# Substitutions in a nanobody against Death-associated inhibitor of apoptosis 2-like

The target was Death-associated inhibitor of apoptosis 2-like, from Protostomia.

Target sequence: MILLEKLASLEEENRALKDARSCKVCMRREAVITFLPCGHLATCQYCAPAFRRCIICRKRITAINRIVLA

Starting nanobody: QVQLVESGGGLVQPRGSLRLSCAASGFTSSIILISWYRQAPGKEREMVSTIAIEEDFINYSDSVKGRFTISRDNAKNTVYLHMNSLKPEDTAVYYCNALTEYGRPWGQGTQVTVSS

In silico complex, binder last:
Amino acid sequence: MILLEKLASLEEENRALKDARSCKVCMRREAVITFLPCGHLATCQYCAPAFRRCIICRKRITAINRIVLA
Amino acid sequence: QVQLVESGGGLVQPRGSLRLSCAASGFTSSIILISWYRQAPGKEREMVSTIAIEEDFINYSDSVKGRFTISRDNAKNTVYLHMNSLKPEDTAVYYCNALTEYGRPWGQGTQVTVSS
Repeated sequence: MILLEKLASLEEENRALKDARSCKVCMRREAVITFLPCGHLATCQYCAPAFRRCIICRKRITAINRIVLA
Repeated sequence: QVQLVESGGGLVQPRGSLRLSCAASGFTSSIILISWYRQAPGKEREMVSTIAIEEDFINYSDSVKGRFTISRDNAKNTVYLHMNSLKPEDTAVYYCNALTEYGRPWGQGTQVTVSS
């Protein structure tokens, strides 16, 4: 009973952490593209080209920086 | 705040068609994109299709590409999912979701059942 509640809470926290790191458009791949000049890490490489404004702060995107993950 | 209401679900035969609607209300100017998701019994919720409100961006999952079409009517604050060539595997609760400046609200869902 207490163990089942703790397991459910940990699973919910894990899901929230995965969602926080995910591309905000597709929610399927990790976010690896930082929009410049605002600096927000928001999308995967496949979703980024669709947007002219940052989907987090609405500032115009003038460049992108791709974060290389190990 | 943004509220989403799905409609148009029902029982349909294989190879049939349905049109789902996602009607948005409230602070709809904050909506950046609308997505359709679905969840079948015993499965995780999966993205079906996404459309941006200002940009020319449309995306489909591989499982529905070529059969489903997403469109928008910004004057009505409504996004449509046109589902053609339906299969029993498309049976699920379909949810719309909005990415907004202030959060990511979900609708309550609409049931689509494709008879086997």

All structures and effects on binding were computed, not measured.

## L99I

The first candidate replaced Leu99 in the nanobody's CDR3 (residues are numbered sequentially along each chain), which rested against target Lys24 and Ile55. Isoleucine was predicted to weaken binding, so the starting design remained the baseline. No reliable binding pose emerged, although branching next to the backbone may have suited this site poorly.

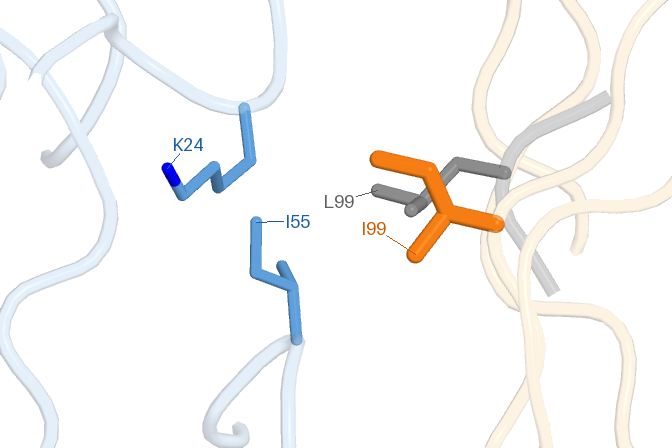
L99I beside target Lys24 and Ile55, with the old side chain gray, the new one orange and target residues blue. The close-ups each come from a single predicted structure, whose polar contacts are dashed; the discussion ignores those that don't recur across predictions.

## E101Q

Glu101 in CDR3 lay against target Arg58 and formed a salt bridge with it. With glutamine, the modelled interaction was essentially unchanged, and the baseline stood. Gln101 only grazed target Ile56 and Arg58, suggesting that the salt bridge had contributed little.

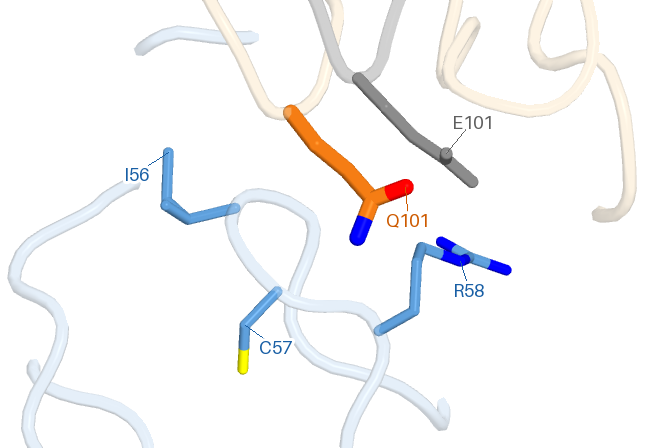
E101Q with target Ile56, Cys57 and Arg58.

## L33F

Leu33 in CDR1, which contacted target Val25, became phenylalanine. By the model, this candidate was less likely to bind, and it was dropped. It could not be placed confidently on the target, perhaps because the rigid ring needed more room than leucine.

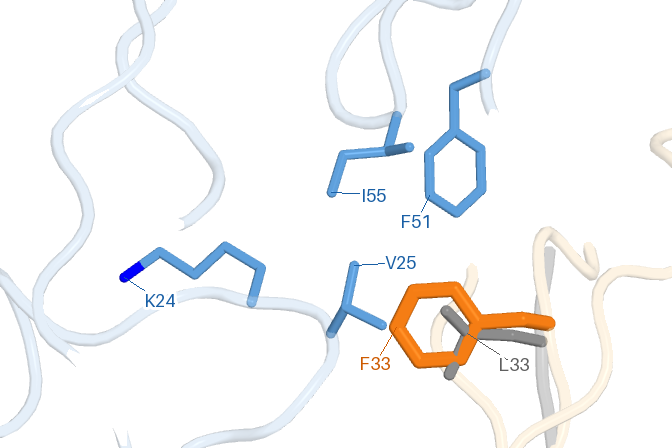
L33F with target Lys24, Val25, Phe51 and Ile55.

## T50I

Thr50 in CDR2 only brushed target Val25. Substituting isoleucine made no appreciable difference to predicted binding, and threonine stayed. Ile50 reached target Val25 and Cys26, but the added nonpolar contact apparently offered little.

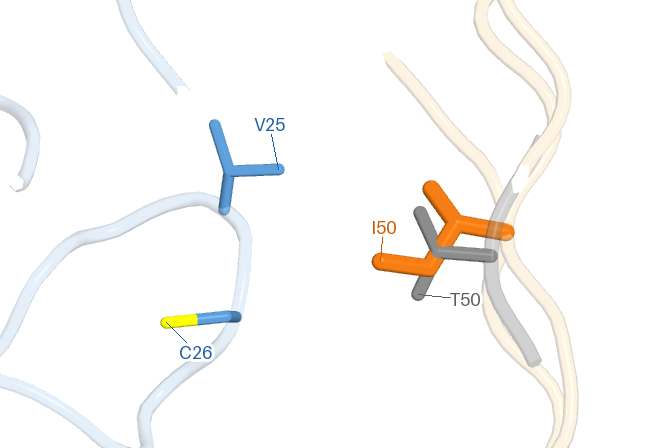
T50I beside target Val25 and Cys26.

## I32T

Ile32 in CDR1, which leaned on target Ile55, was changed to threonine. The modelled interaction got much stronger, and this candidate became the baseline.

Thr32 still touched Ile55, but also hydrogen-bonded to its backbone and contacted target Arg58. Elsewhere, binder Glu101 gained a backbone-to-backbone hydrogen bond with target Ile56 and contact with Cys57, while binder Leu99 and Arg104 lost their packing against target Lys24 and Met27, respectively. Threonine is branched like isoleucine but carries a hydroxyl, which probably satisfied an exposed backbone group and let the loops settle differently.

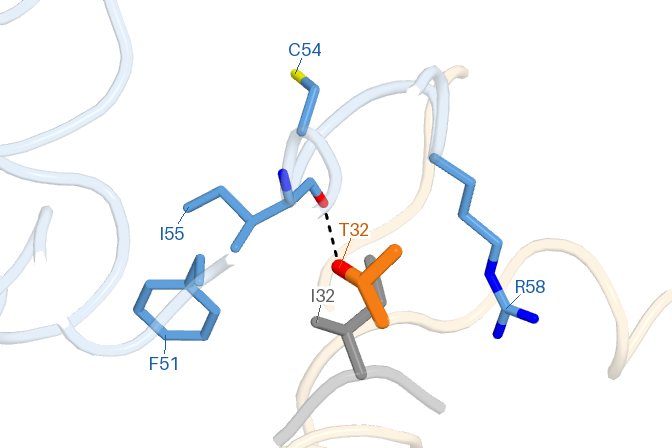
I32T with target Phe51, Cys54, Ile55 and Arg58.

## S29Q

Ser29 in CDR1 hydrogen-bonded to target Arg58 through its own backbone. A glutamine here left the nanobody about as likely to bind, by the model, and was not adopted. The bond persisted, presumably because it did not depend on the side chain.

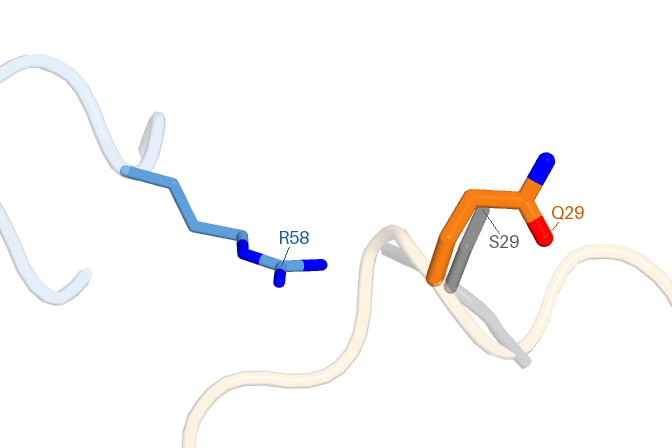
S29Q near target Arg58.

## E55D+F57Y

In CDR2, Glu55 touched target Phe51, and Phe57 covered target Val25, Ala50 and Phe51. Changing them to aspartate and tyrosine left predicted binding much as it was, and the baseline was retained.

Both new residues preserved those contacts. Asp55 added a hydrogen bond to the backbone of target Arg52, while binder Ile31 lost a backbone hydrogen bond to target Arg58. The gain and loss may have cancelled.

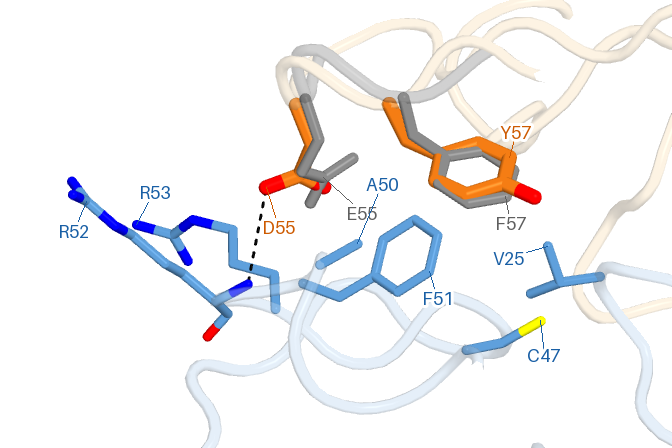
E55D+F57Y with target Val25, Ala50, Phe51 and Arg52.

## E55Q+F57Y

The same pair, Glu55 on target Phe51 and Phe57 on target Val25, Ala50 and Phe51, next became glutamine and tyrosine. This combination was predicted to strengthen binding and was carried forward.

Gln55 lay against target Phe51 and Arg53 and hydrogen-bonded to the backbones of Arg52 and Arg53, while Tyr57 kept the earlier ring's contacts. Binder Arg104 regained target Met27, and binder Leu33 lost contact with Phe51. Only position 55 distinguished this candidate from the previous one, which pointed to glutamine. Its longer reach than aspartate, and an amide that both donates and accepts hydrogen bonds, probably suited the target's backbone.

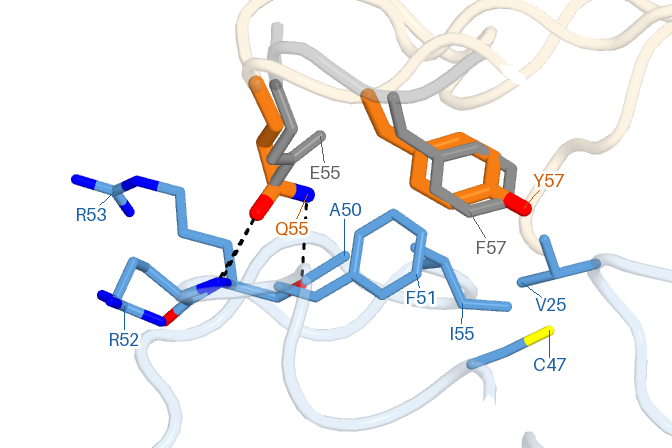
E55Q+F57Y with target Val25, Ala50, Phe51, Arg52 and Arg53.

## L33Q+D56M+Y57P

This candidate altered Leu33 in CDR1, which contacted target Val25, and two CDR2 residues: Asp56, which skimmed target Ala50, and Tyr57, which covered Val25, Ala50 and Phe51. The modelled interaction got much weaker, and the substitutions were discarded.

No dependable pose was obtained. Removing two hydrophobic contacts was a plausible cause, and proline could have distorted CDR2, but the individual effects could not be separated.

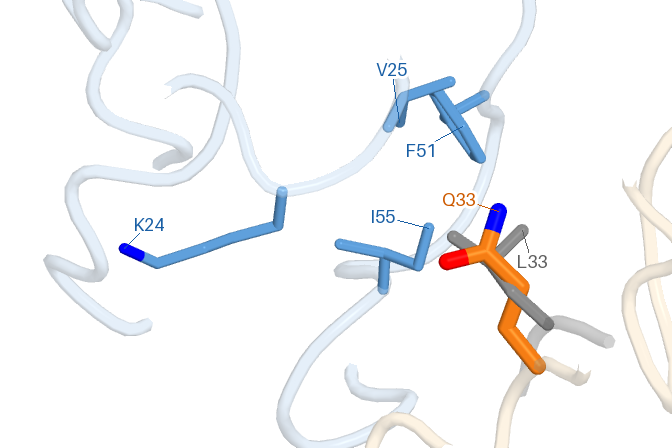
L33Q with target Lys24, Val25, Phe51 and Ile55.

## E54W+L99Q+E101Q

Before these substitutions, Glu54 in CDR2 formed a salt bridge with target Arg58. In CDR3, Leu99 touched target Ile55, and Glu101 touched target Ile56 and Cys57. The candidate was more likely to bind, by the model, and replaced the baseline.

Trp54 lay against Arg58, Gln99 contacted target Lys24 instead of Ile55, and Gln101 retained the glutamate's partners. Binder Leu33 also reached Ile55. An indole ring can pair favorably with arginine, which may have outweighed the lost salt bridge. E101Q alone had been neutral on the starting design, but the gain here could not be assigned to any one substitution.

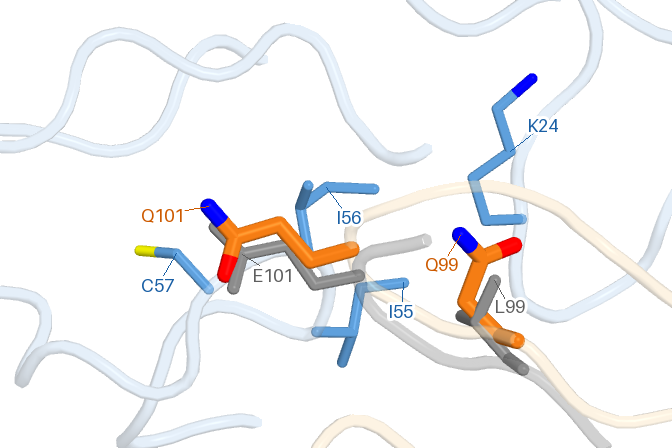
L99Q+E101Q with target Lys24, Ile55, Ile56 and Cys57.

## R104S

Arg104 in CDR3 hydrogen-bonded to the backbone of target Lys24 and rested on target Met27. Serine was predicted to weaken binding greatly, so arginine stayed. Ser104 made no lasting contact with the target, most likely because it was too short to reach either partner.

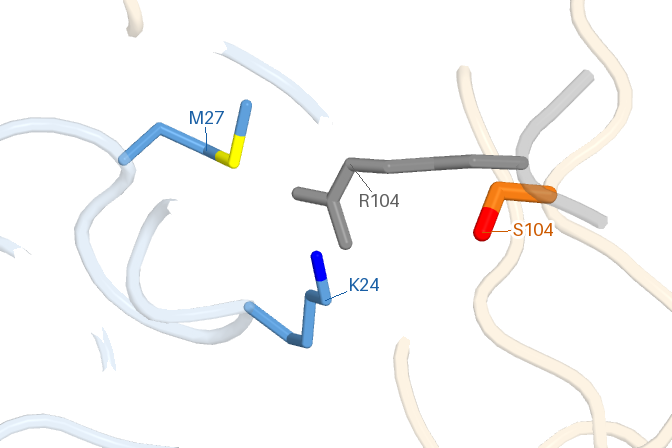
R104S beside target Lys24 and Met27.

## I31V+T50I

Ile31 in CDR1 had no stable target contact in this baseline, and Thr50 in CDR2 scarcely reached target Val25. With valine and isoleucine in their places, the modelled interaction held level, and neither was kept. Val31 stayed unengaged, while Ile50 settled against Val25, again with no evident benefit.

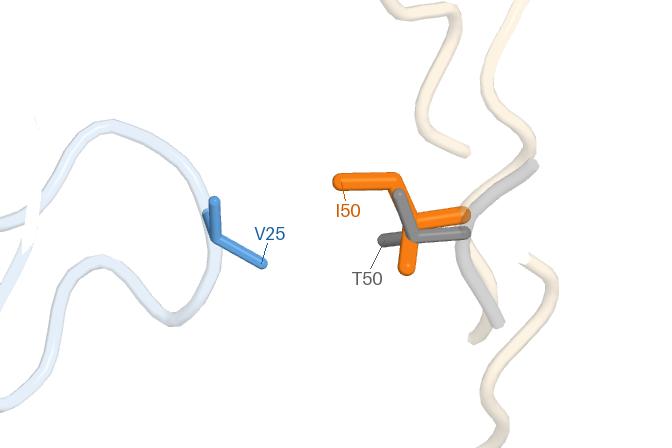
T50I next to target Val25.

## D56L+Q99Y

Asp56 in CDR2, in glancing contact with target Ala50, became leucine, and Gln99 in CDR3, against target Lys24, became tyrosine. By the model, the candidate was far less likely to bind, and it was set aside.

There was no trustworthy pose from which to read contacts. Tyrosine may have been too bulky at position 99, or Asp56 may have supported its loop. Both candidates lacking that aspartate fared badly, but both carried other substitutions.

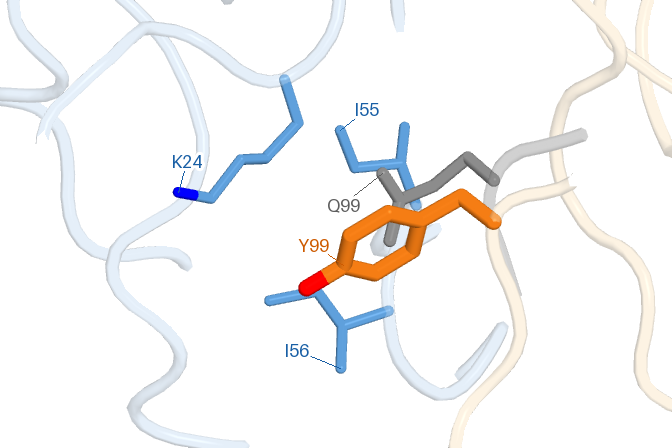
Q99Y with target Lys24, Ile55 and Ile56.

## S29R+I31V+T50I

In CDR1, Ser29 made a backbone hydrogen bond to target Arg58 and Ile31 lacked a steady partner, while Thr50 in CDR2 grazed target Val25. Replacing all three had little effect on predicted binding, leaving the baseline in place. Arg29 kept the bond, Val31 remained free and Ile50 met Val25, consistent with all three positions being tolerant.

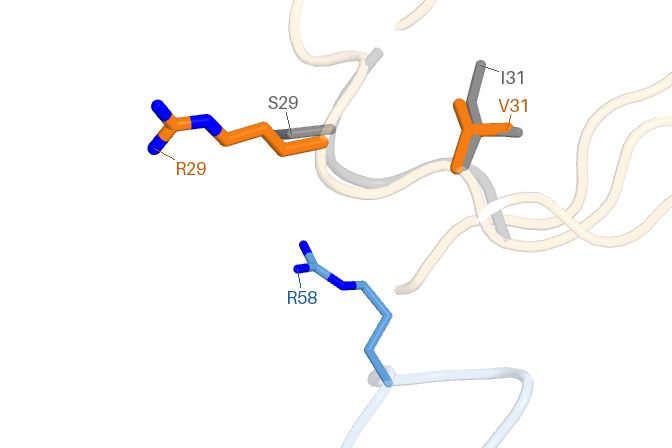
S29R+I31V near target Arg58.

## I34V

Ile34 in CDR1 made no persistent contact with the target. Shortening it to valine left the modelled interaction about as strong, and the substitution was not retained. Val34 found no partner either, which probably explained the indifference.

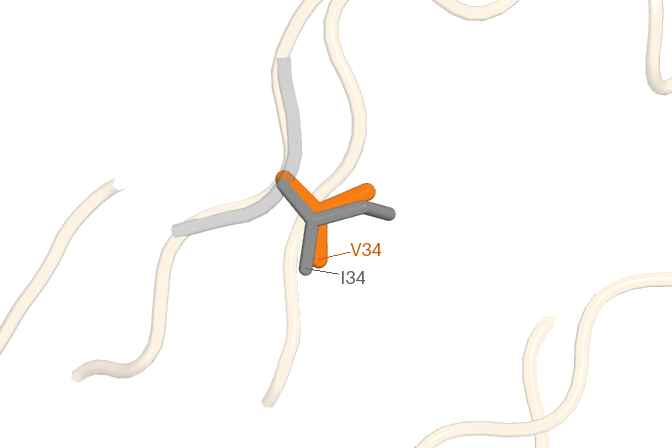
I34V, with no target residue close enough to be drawn.

## I31V

Ile31 in CDR1, still without a regular target contact, was changed to valine on its own. This was predicted neither to strengthen nor to weaken binding, and isoleucine remained. Val31 was likewise unengaged, so the missing methyl group seemed unimportant to the interface.

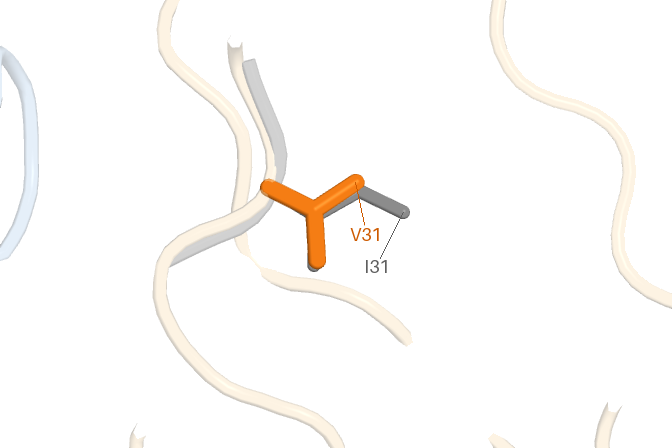
I31V, with no target residue near enough to be shown.

## I32T+E54W+E55Q+F57Y+L99Q+E101Q

The best design combined these six substitutions. Its modelled interaction was much stronger than that of the starting nanobody, although the interface was predicted with only moderate confidence.

Final nanobody: QVQLVESGGGLVQPRGSLRLSCAASGFTSSITLISWYRQAPGKEREMVSTIAIWQDYINYSDSVKGRFTISRDNAKNTVYLHMNSLKPEDTAVYYCNAQTQYGRPWGQGTQVTVSS

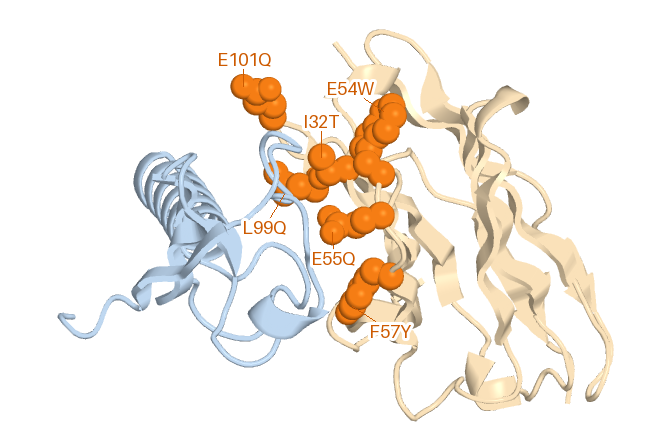
The final complex, with the target pale blue, the binder pale orange and side chains that differ from the start as orange spheres.

The predictions favored neutral polar side chains able to hydrogen-bond with the backbone of the target's loop: threonine at binder position 32 for target Ile55, and glutamine at 55 for target Arg52 and Arg53. They also strongly favored keeping the long Arg104, which reached target Met27 and the Lys24 backbone.

Hydrophobic contact came from binder Leu33, on target Val25 and Ile55, and from an aromatic ring at 57, on target Val25, Ala50 and Phe51. Binder Trp54, against target Arg58, was favored as a group with Gln99 and Gln101, and salt bridges to Arg58 appeared dispensable. The substitutions tried at binder positions 29, 31, 34 and 50 made little difference.

The predictions disfavored phenylalanine at binder position 33, isoleucine at 99 and especially serine at 104. On the less direct evidence of combined substitutions, they also argued against glutamine at 33, proline at 57, tyrosine at 99 and hydrophobic replacements for Asp56.